The site on this bacterial AP2/ERF domain-containing protein posed a mixed chemical problem: a nanobody had to cover exposed aromatic side chains while also accommodating a polar loop and charges of both signs.

Target sequence: MAYRLKYRTKDRSTDYFFSFEQKGREWRAYIEWQPSYNNRATDAHSTHRRSDGNRKYVCWNHPLKSLEEAKKVAALWADNTQKYIRTGQKF

Starting nanobody: QVQLQESGGGLVEAGGSLRLSCLGSGLTSTIKSYGWFRQAPGKEREFVASIERSGGSTNYADSVKGRFTISRDNAKNTVYLQMSSLKPEDTAVYYCAGDLSSGKLVWGQGTQVTVSS

Structure prediction before any mutation:
């Protein structure tokens, strides 16, 4: 079963694309496509991402216990990421 | 001012191969990564593959891994999608996208791929 989200940021400037997979009792929001970080730092701490091979997924301050929670966090992550790309302000 | 133009779409039998091209023009040095997306009738546009302009790092949707290969030729401002082992489910309009340094996406107009059984 394929769970996907196309999310347009609140500022309507761009789209982020995610896929979602259940790993045990937790869900992961994999980042299929996002805008480039340009000259911003790209380390896992600055970007709130974790690696799974060539894939990256959203790392948040709590486990994602449902698909709906994962979708909400992915959207929040996308909006914060777009602001970080635009302004350099870490979240 | 970046423009992307896809080509290479067409009708192909299941199991066949097809190579799509995406030619960039204008300020192509502002493109940080290229992507291929597709949209089947009545469905949302979905990610297919991406490649970073610098370093060439790639990513693929699970549905195309092992069958599709993205590549680019920076000197020609062109990105390619080599599609193999095509299935009727791959039938869609395929779009090239560029992620600009400004954080905005630019899209091509699309090229139709139809896979017959």
């Amino acid at each position: 079963m394929a769970y996907r989200l196309k999310y347009r940021t609140k500022d309507r400037s761009t789209d982020y694309f995610f896929s979602f997979e259940q790993k045990g009792r937790e869900w992961r929001a994999y980042i299929e496509w996002q805008p480039s970080y340009n000259n911003r730092a790209t380390d896992a701490h600055s970007t709130h991402r974790r690696s799974d091979g060539n894939r990256k997924y959203v790392c948040w301050n709590h486990p994602l216990k449902s698909l709906e929670e994962a979708k909400k966090v992915a959207a929040l992550w996308a909006d914060n990421t777009q602001k970080y790309i635009r302004t350099g302000q870490k979240f | 001012q970046v423009q992307l133009q896809e080509s290479g779409g067409g009708l192909v039998e299941a199991g066949g191969s097809l190579r799509l091209s995406c030619l960039g023009s204008g300020l192509t040095s502002t493109i940080k990564s290229y992507g291929w997306f597709r949209q089947a009738p009545g469905k949302e546009r979905e990610f297919v593959a991406s490649i970073e302009r610098s370093g060439g790092s790639t990513n693929y949707a699970d549905s195309v891994k092992g069958r599709f290969t993205i590549s680019r030729d920076n000197a020609k401002n062109t990105v390619y999608l080599q599609m193999s082992s095509l299935k009727p489910e791959d039938t869609a309009v395929y779009y090239c996208a560029g992620d600009l340094s400004s954080g905005k996406l630019v899209w091509g107009q699309g090229t139709q791929v139809t896979v017959s059984s």

Numbering ran sequentially along each chain, without an antibody scheme. Each effect came from comparing modelled complexes, so structures and outcomes alike were computed, not measured.

At the start, the binder's Phe37, Phe47, Ser50, Asp99 and Leu105 gathered around target Trp33, while its Glu44 and Glu46 paired with target Lys6 and Arg4. Each variant was compared with the parent, the best design up to that point.

## Variant 1: S102H

Status of S102H: predicted affinity improved over the parent. In CDR3, Ser102 had only brushed target Asn38, whereas the longer histidine also grazed target Gln82. Such faint contacts hardly explained the gain, but His102 was carried forward.

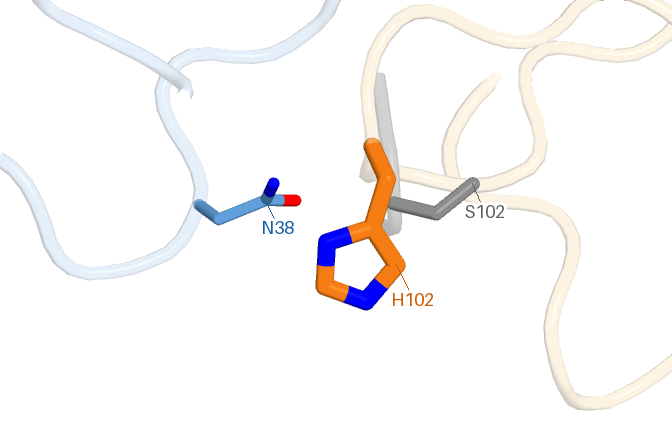
S102H near target Asn38, with the old side chain gray, the new one orange and target residues blue. Dashes in these pictures mark polar contacts in a single prediction; only those that persist from model to model count as bonds in the text.

## Variant 2: L105W

On the matter of L105W, predicted binding suffered badly. CDR3's Leu105 had rested against target Trp33, but with tryptophan there, no reliable binding arrangement emerged. The bulky indole probably did not fit, and the parent stayed.

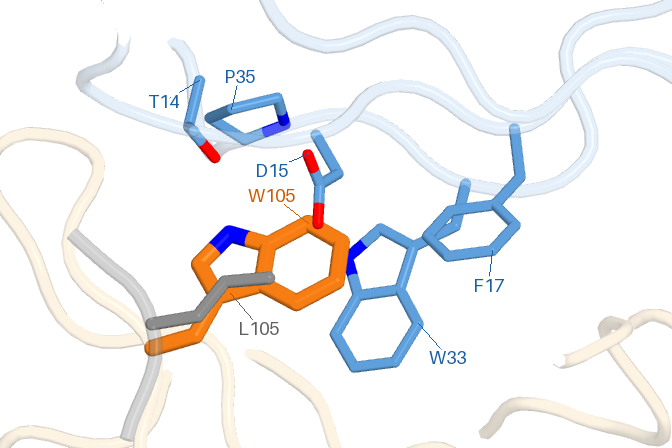
L105W with target Phe17, Trp33 and Pro35.

## Variant 3: N59R

Consider N59R: it lowered predicted affinity and was dropped. Asn59 in CDR2 had hydrogen-bonded to the backbone of target Glu32. Arginine kept that bond and added packing and a salt bridge with the same residue. Meanwhile, binder Trp107 replaced Phe47 against target Phe17. An exposed ion pair may barely repay the cost of shedding water, though the contacts left the loss unexplained.

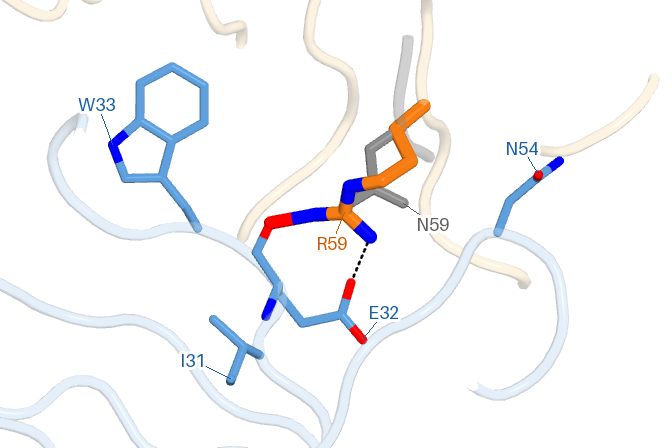
N59R with target Glu32, Trp33 and Asn54.

## Variant 4: G35A

G35A left modelled affinity diminished and was discarded. Gly35 in CDR1 had lain at the edge of target Trp33, and the alanine variant could not be placed with confidence. Even a methyl group may have crowded this spot.

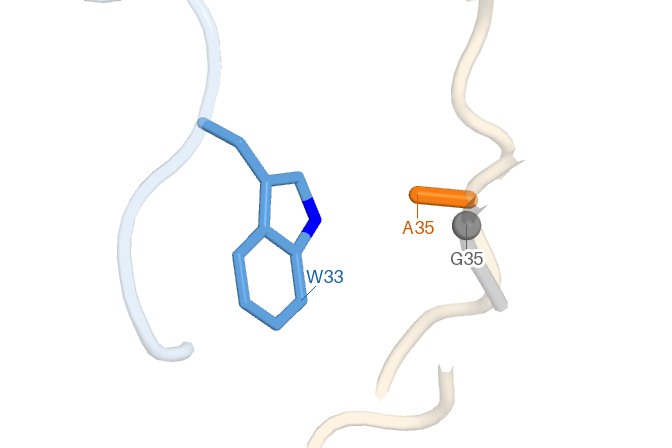
G35A beside target Trp33.

## Variant 5: G103P

With G103P, predicted binding suffered, so glycine stayed. The backbone of this CDR3 residue had hydrogen-bonded to target Thr14. Proline merely skimmed target Thr14 and Gln82, and binder Phe47 lost target Phe17. Proline has no amide hydrogen and restricts the backbone, either of which could have hurt.

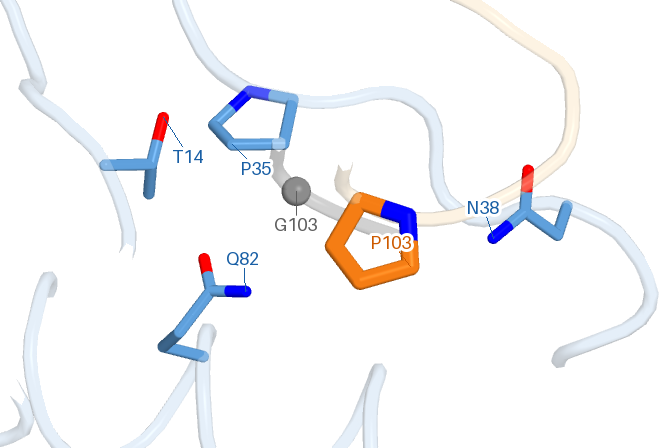
G103P with target Thr14, Pro35, Asn38 and Gln82.

## Variant 6: S33L, Y34P, D99S, G103Y

Consider S33L, Y34P, D99S and G103Y together: predicted affinity fell sharply, and all were rejected. The binder's Ser33 and Tyr34 had bordered target Trp33, its Asp99 had bonded to target Ser36's backbone, and its Gly103 to target Thr14. No dependable complex remained, and no single swap could be blamed.

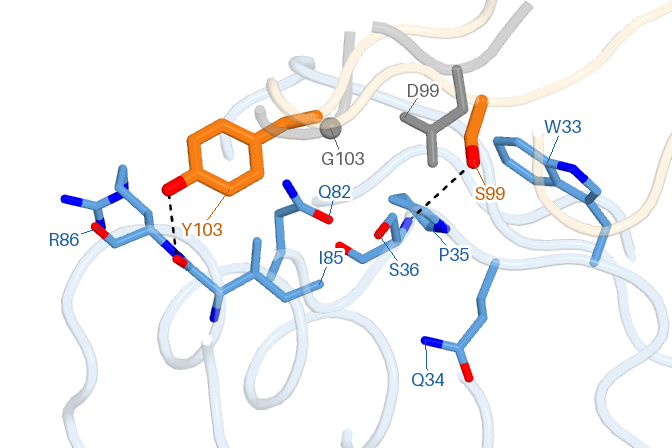
G103Y and D99S with target Trp33, Pro35, Ser36 and Ile85.

## Variant 7: S57T, H102S, L105T

Status of S57T, H102S and L105T: modelled affinity improved, making this the parent. CDR2 position 57, previously without a steady partner, now leaned on target Asn54. Thr105 hydrogen-bonded to target Trp33 where leucine had only packed, and the restored Ser102 lost the light touch on target Gln82.

Binder Ala97 also reached target Trp33, while Phe47 lost both target aromatics and Asn59 lost its bond to target Glu32. The credit belonged to the set.

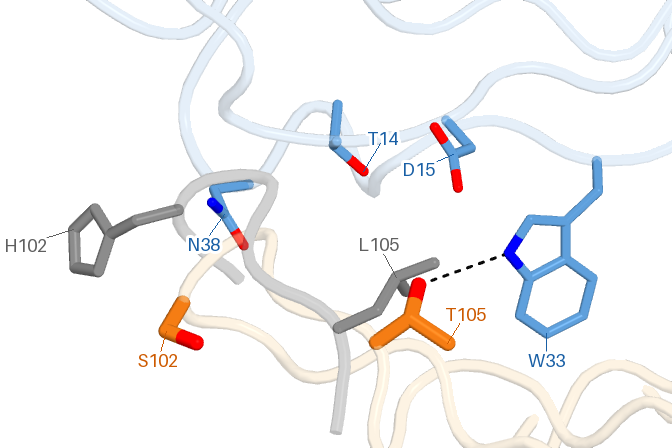
L105T and H102S with target Thr14, Trp33 and Asn38.

## Variant 8: S101L

On the matter of S101L, predicted binding was essentially unaffected, and serine stayed. This CDR3 residue's backbone bond to target Asn38 gave way to glancing contacts with Ser36 and Asn38. Binder Leu100 gained a backbone bond to target Ser36, perhaps offsetting the loss.

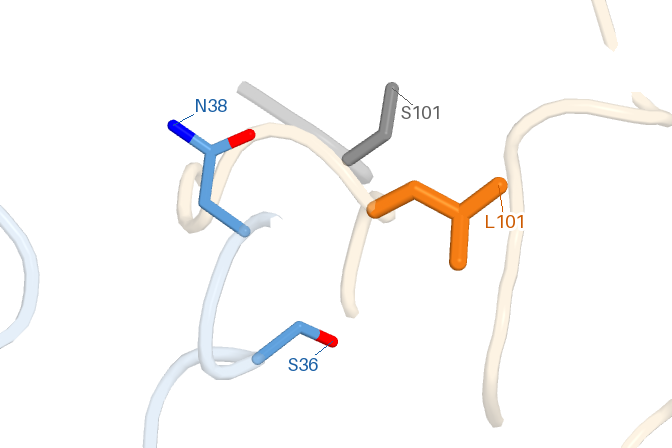
S101L with target Ser36 and Asn38.

## Variant 9: L100S

Consider L100S: it raised predicted affinity and was kept. Leu100 in CDR3 had grazed target Ser36, and serine grazed target Asn38 too. Binder Gly103 gained a backbone bond to target Gln82 and Trp107 met target Phe17, while Asp99 lost its bond to target Ser36. The benefit may have come from the loop resettling.

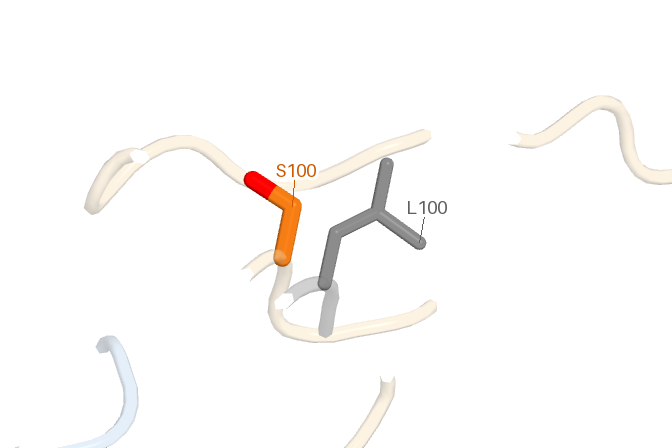
L100S, with no target residue close enough to be drawn.

## Variant 10: S33T

S33T improved computed affinity and joined the parent. Both serine and threonine at this CDR1 position lay against target Trp33, so the extra methyl may have fitted the ring more snugly. Elsewhere, binder Asn59 gained packing and a hydrogen bond with target Asn54, while Lys32 left target Ser36.

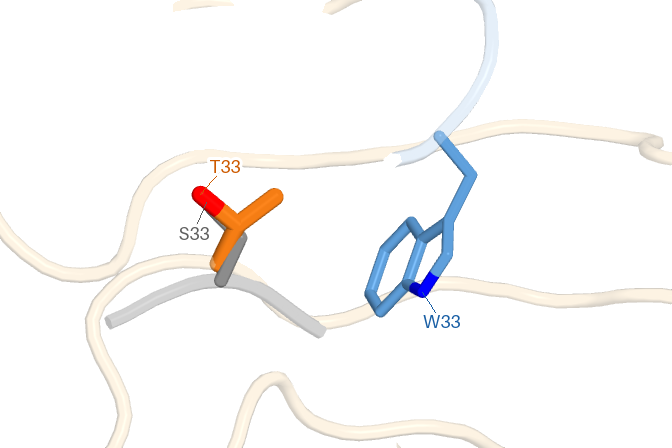
S33T beside target Trp33.

## Variant 11: T33H, D99N, S100L, T105V

With T33H, D99N, S100L and T105V, predicted binding improved, and all four were carried forward. His33 stayed against target Trp33. Asp99 had contacted target Pro35 and Ser36, whereas Asn99 lay against Trp33 and Pro35 and bonded to the backbone of target Gln34. Val105 gave up threonine's hydrogen bond but covered both target Trp33 and Pro35.

The restored Leu100 bonded through its backbone to target Ser36, and Ser101 paired backbone to backbone with target Asn38, although Asn59 left target Asn54. This variant alone could not apportion the gain.

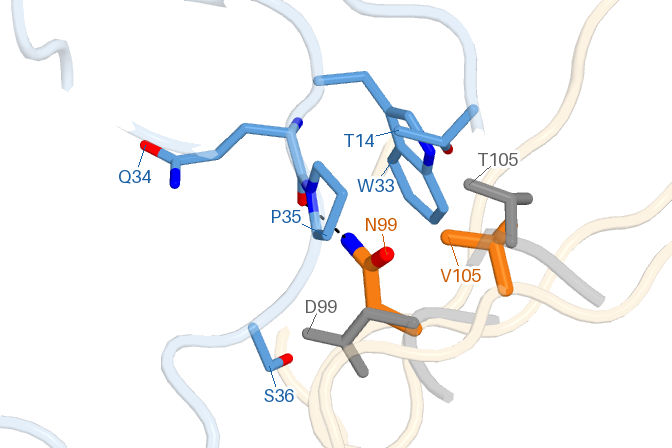
D99N and T105V with target Trp33, Gln34, Pro35 and Ser36.

## Variant 12: N99D

Consider the reversal N99D: predicted affinity was lowered, so Asn99 stayed. Aspartate kept the packing but bonded to the backbone of target Ser36 instead of Gln34. Binder Thr57, Ala97 and Leu100 also lost contacts. This isolated a preference for asparagine, plausibly because its neutral amide can donate to a backbone carbonyl and costs less to bury.

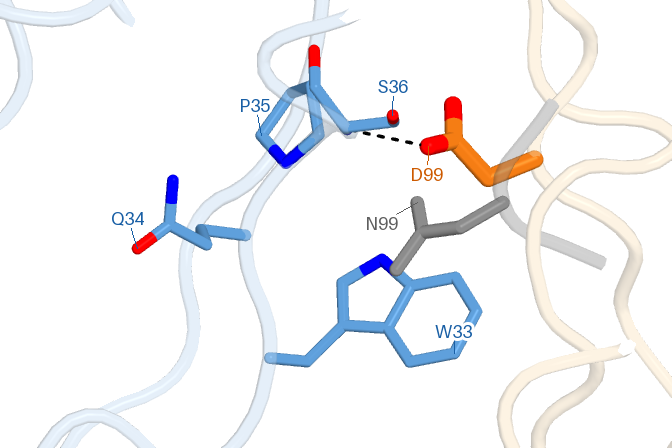
N99D with target Trp33, Gln34, Pro35 and Ser36.

## Variant 13: V105D

Status of V105D: predicted affinity was roughly retained, and the parent stood. Aspartate lost valine's contact with target Pro35 but hydrogen-bonded to target Trp33. Binder His33 took over from Asn99 in bonding to target Gln34, and Glu44 lost its salt bridge. Size apparently mattered more than polarity at position 105.

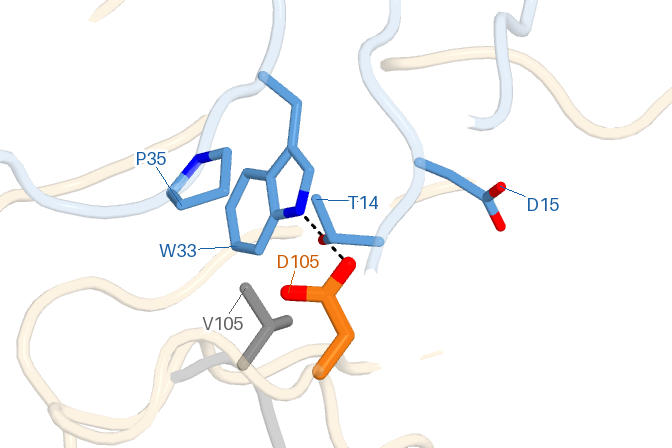
V105D with target Thr14, Asp15, Trp33 and Pro35.

## Variant 14: K32Q, Y34I, G35V, A97I

On the matter of K32Q, Y34I, G35V and A97I, modelled binding suffered severely, and none was kept. Binder Lys32 had brushed target Ser36, while the other three had bordered or pressed against target Trp33. The variant found no credible placement. Extra bulk at 35 and 97 was a plausible but unisolated cause.

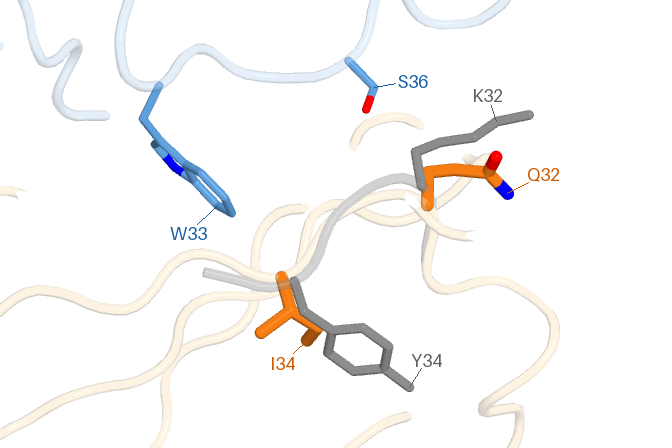
K32Q and Y34I with target Trp33 and Ser36, the variant laid onto the parent's pose.

## Variant 15: G103K

Consider G103K: predicted affinity dropped steeply, and glycine remained. Gly103 had sat lightly against target Pro35, Ser36, Asn38 and Ile85. Lysine packed against Ile85, but binder Leu100 lost its bond to target Ser36, Ser101 lost its backbone pairing with Asn38, and Val105 left Pro35. As with proline, replacing glycine probably disturbed CDR3's shape.

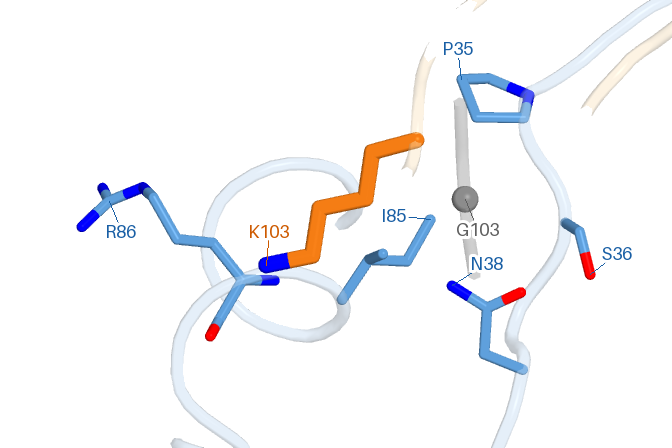
G103K with target Pro35, Ser36, Asn38, Ile85 and Arg86.

## Variant 16: Y34N, T58S, S102G

Y34N, T58S and S102G together diminished predicted affinity and were set aside. Binder positions 34 and 58 still skimmed target Trp33 and Asn54, respectively, and position 102 lost only a faint touch on target Ile85. These contacts did not account for the decline.

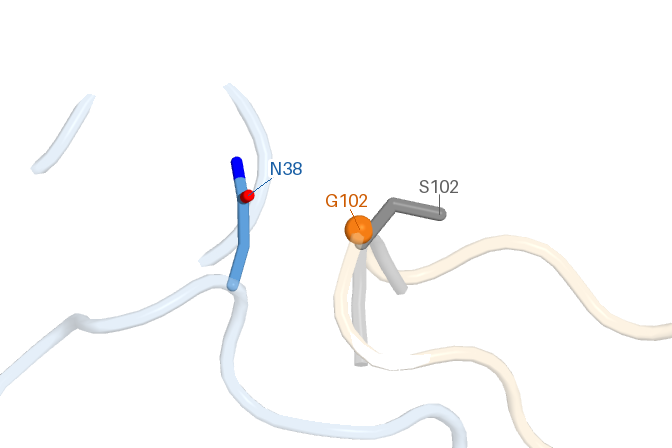
S102G near target Asn38.

## The final design

Variant 11 was the overall best, with a confidently modelled interface and far better predicted binding than the start. Its net swaps were S33H, S57T, D99N and L105V.

Final nanobody: QVQLQESGGGLVEAGGSLRLSCLGSGLTSTIKHYGWFRQAPGKEREFVASIERSGGTTNYADSVKGRFTISRDNAKNTVYLQMSSLKPEDTAVYYCAGNLSSGKVVWGQGTQVTVSS

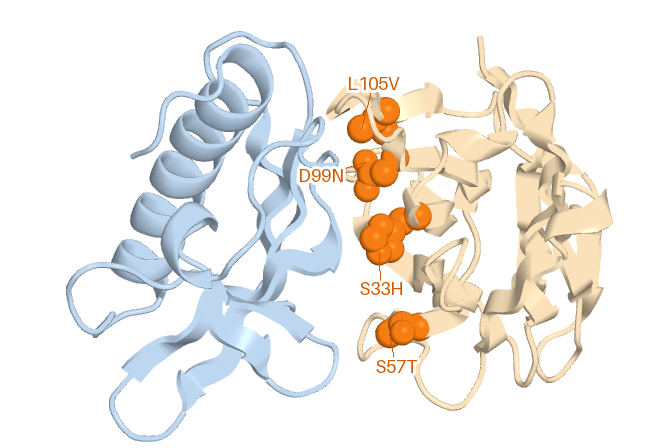
The whole final complex, with the target pale blue, the binder pale orange and side chains that differ from the start as orange spheres.

The predictions favored a close fit around target Trp33, supplied by binder His33, Phe37, Ser50, Ala97, Asn99 and Val105. Position 99 preferred a neutral amide, and 105 accepted compact side chains, polar or not. CDR3 residues 100 and 101 held target Ser36 and Asn38 through their backbones. Around this core, the binder's aromatic Phe37 and Trp107 covered target Phe17, its Thr57 met target Asn54, and its acidic Glu44 and Glu46 paired with target Lys6 and Arg4.

The predictions argued against tryptophan at binder position 105, arginine at 59, and replacing Gly35 or Gly103. They favored leaving room for the target's tryptophan and preserving the backbone bonds to the loop beside it.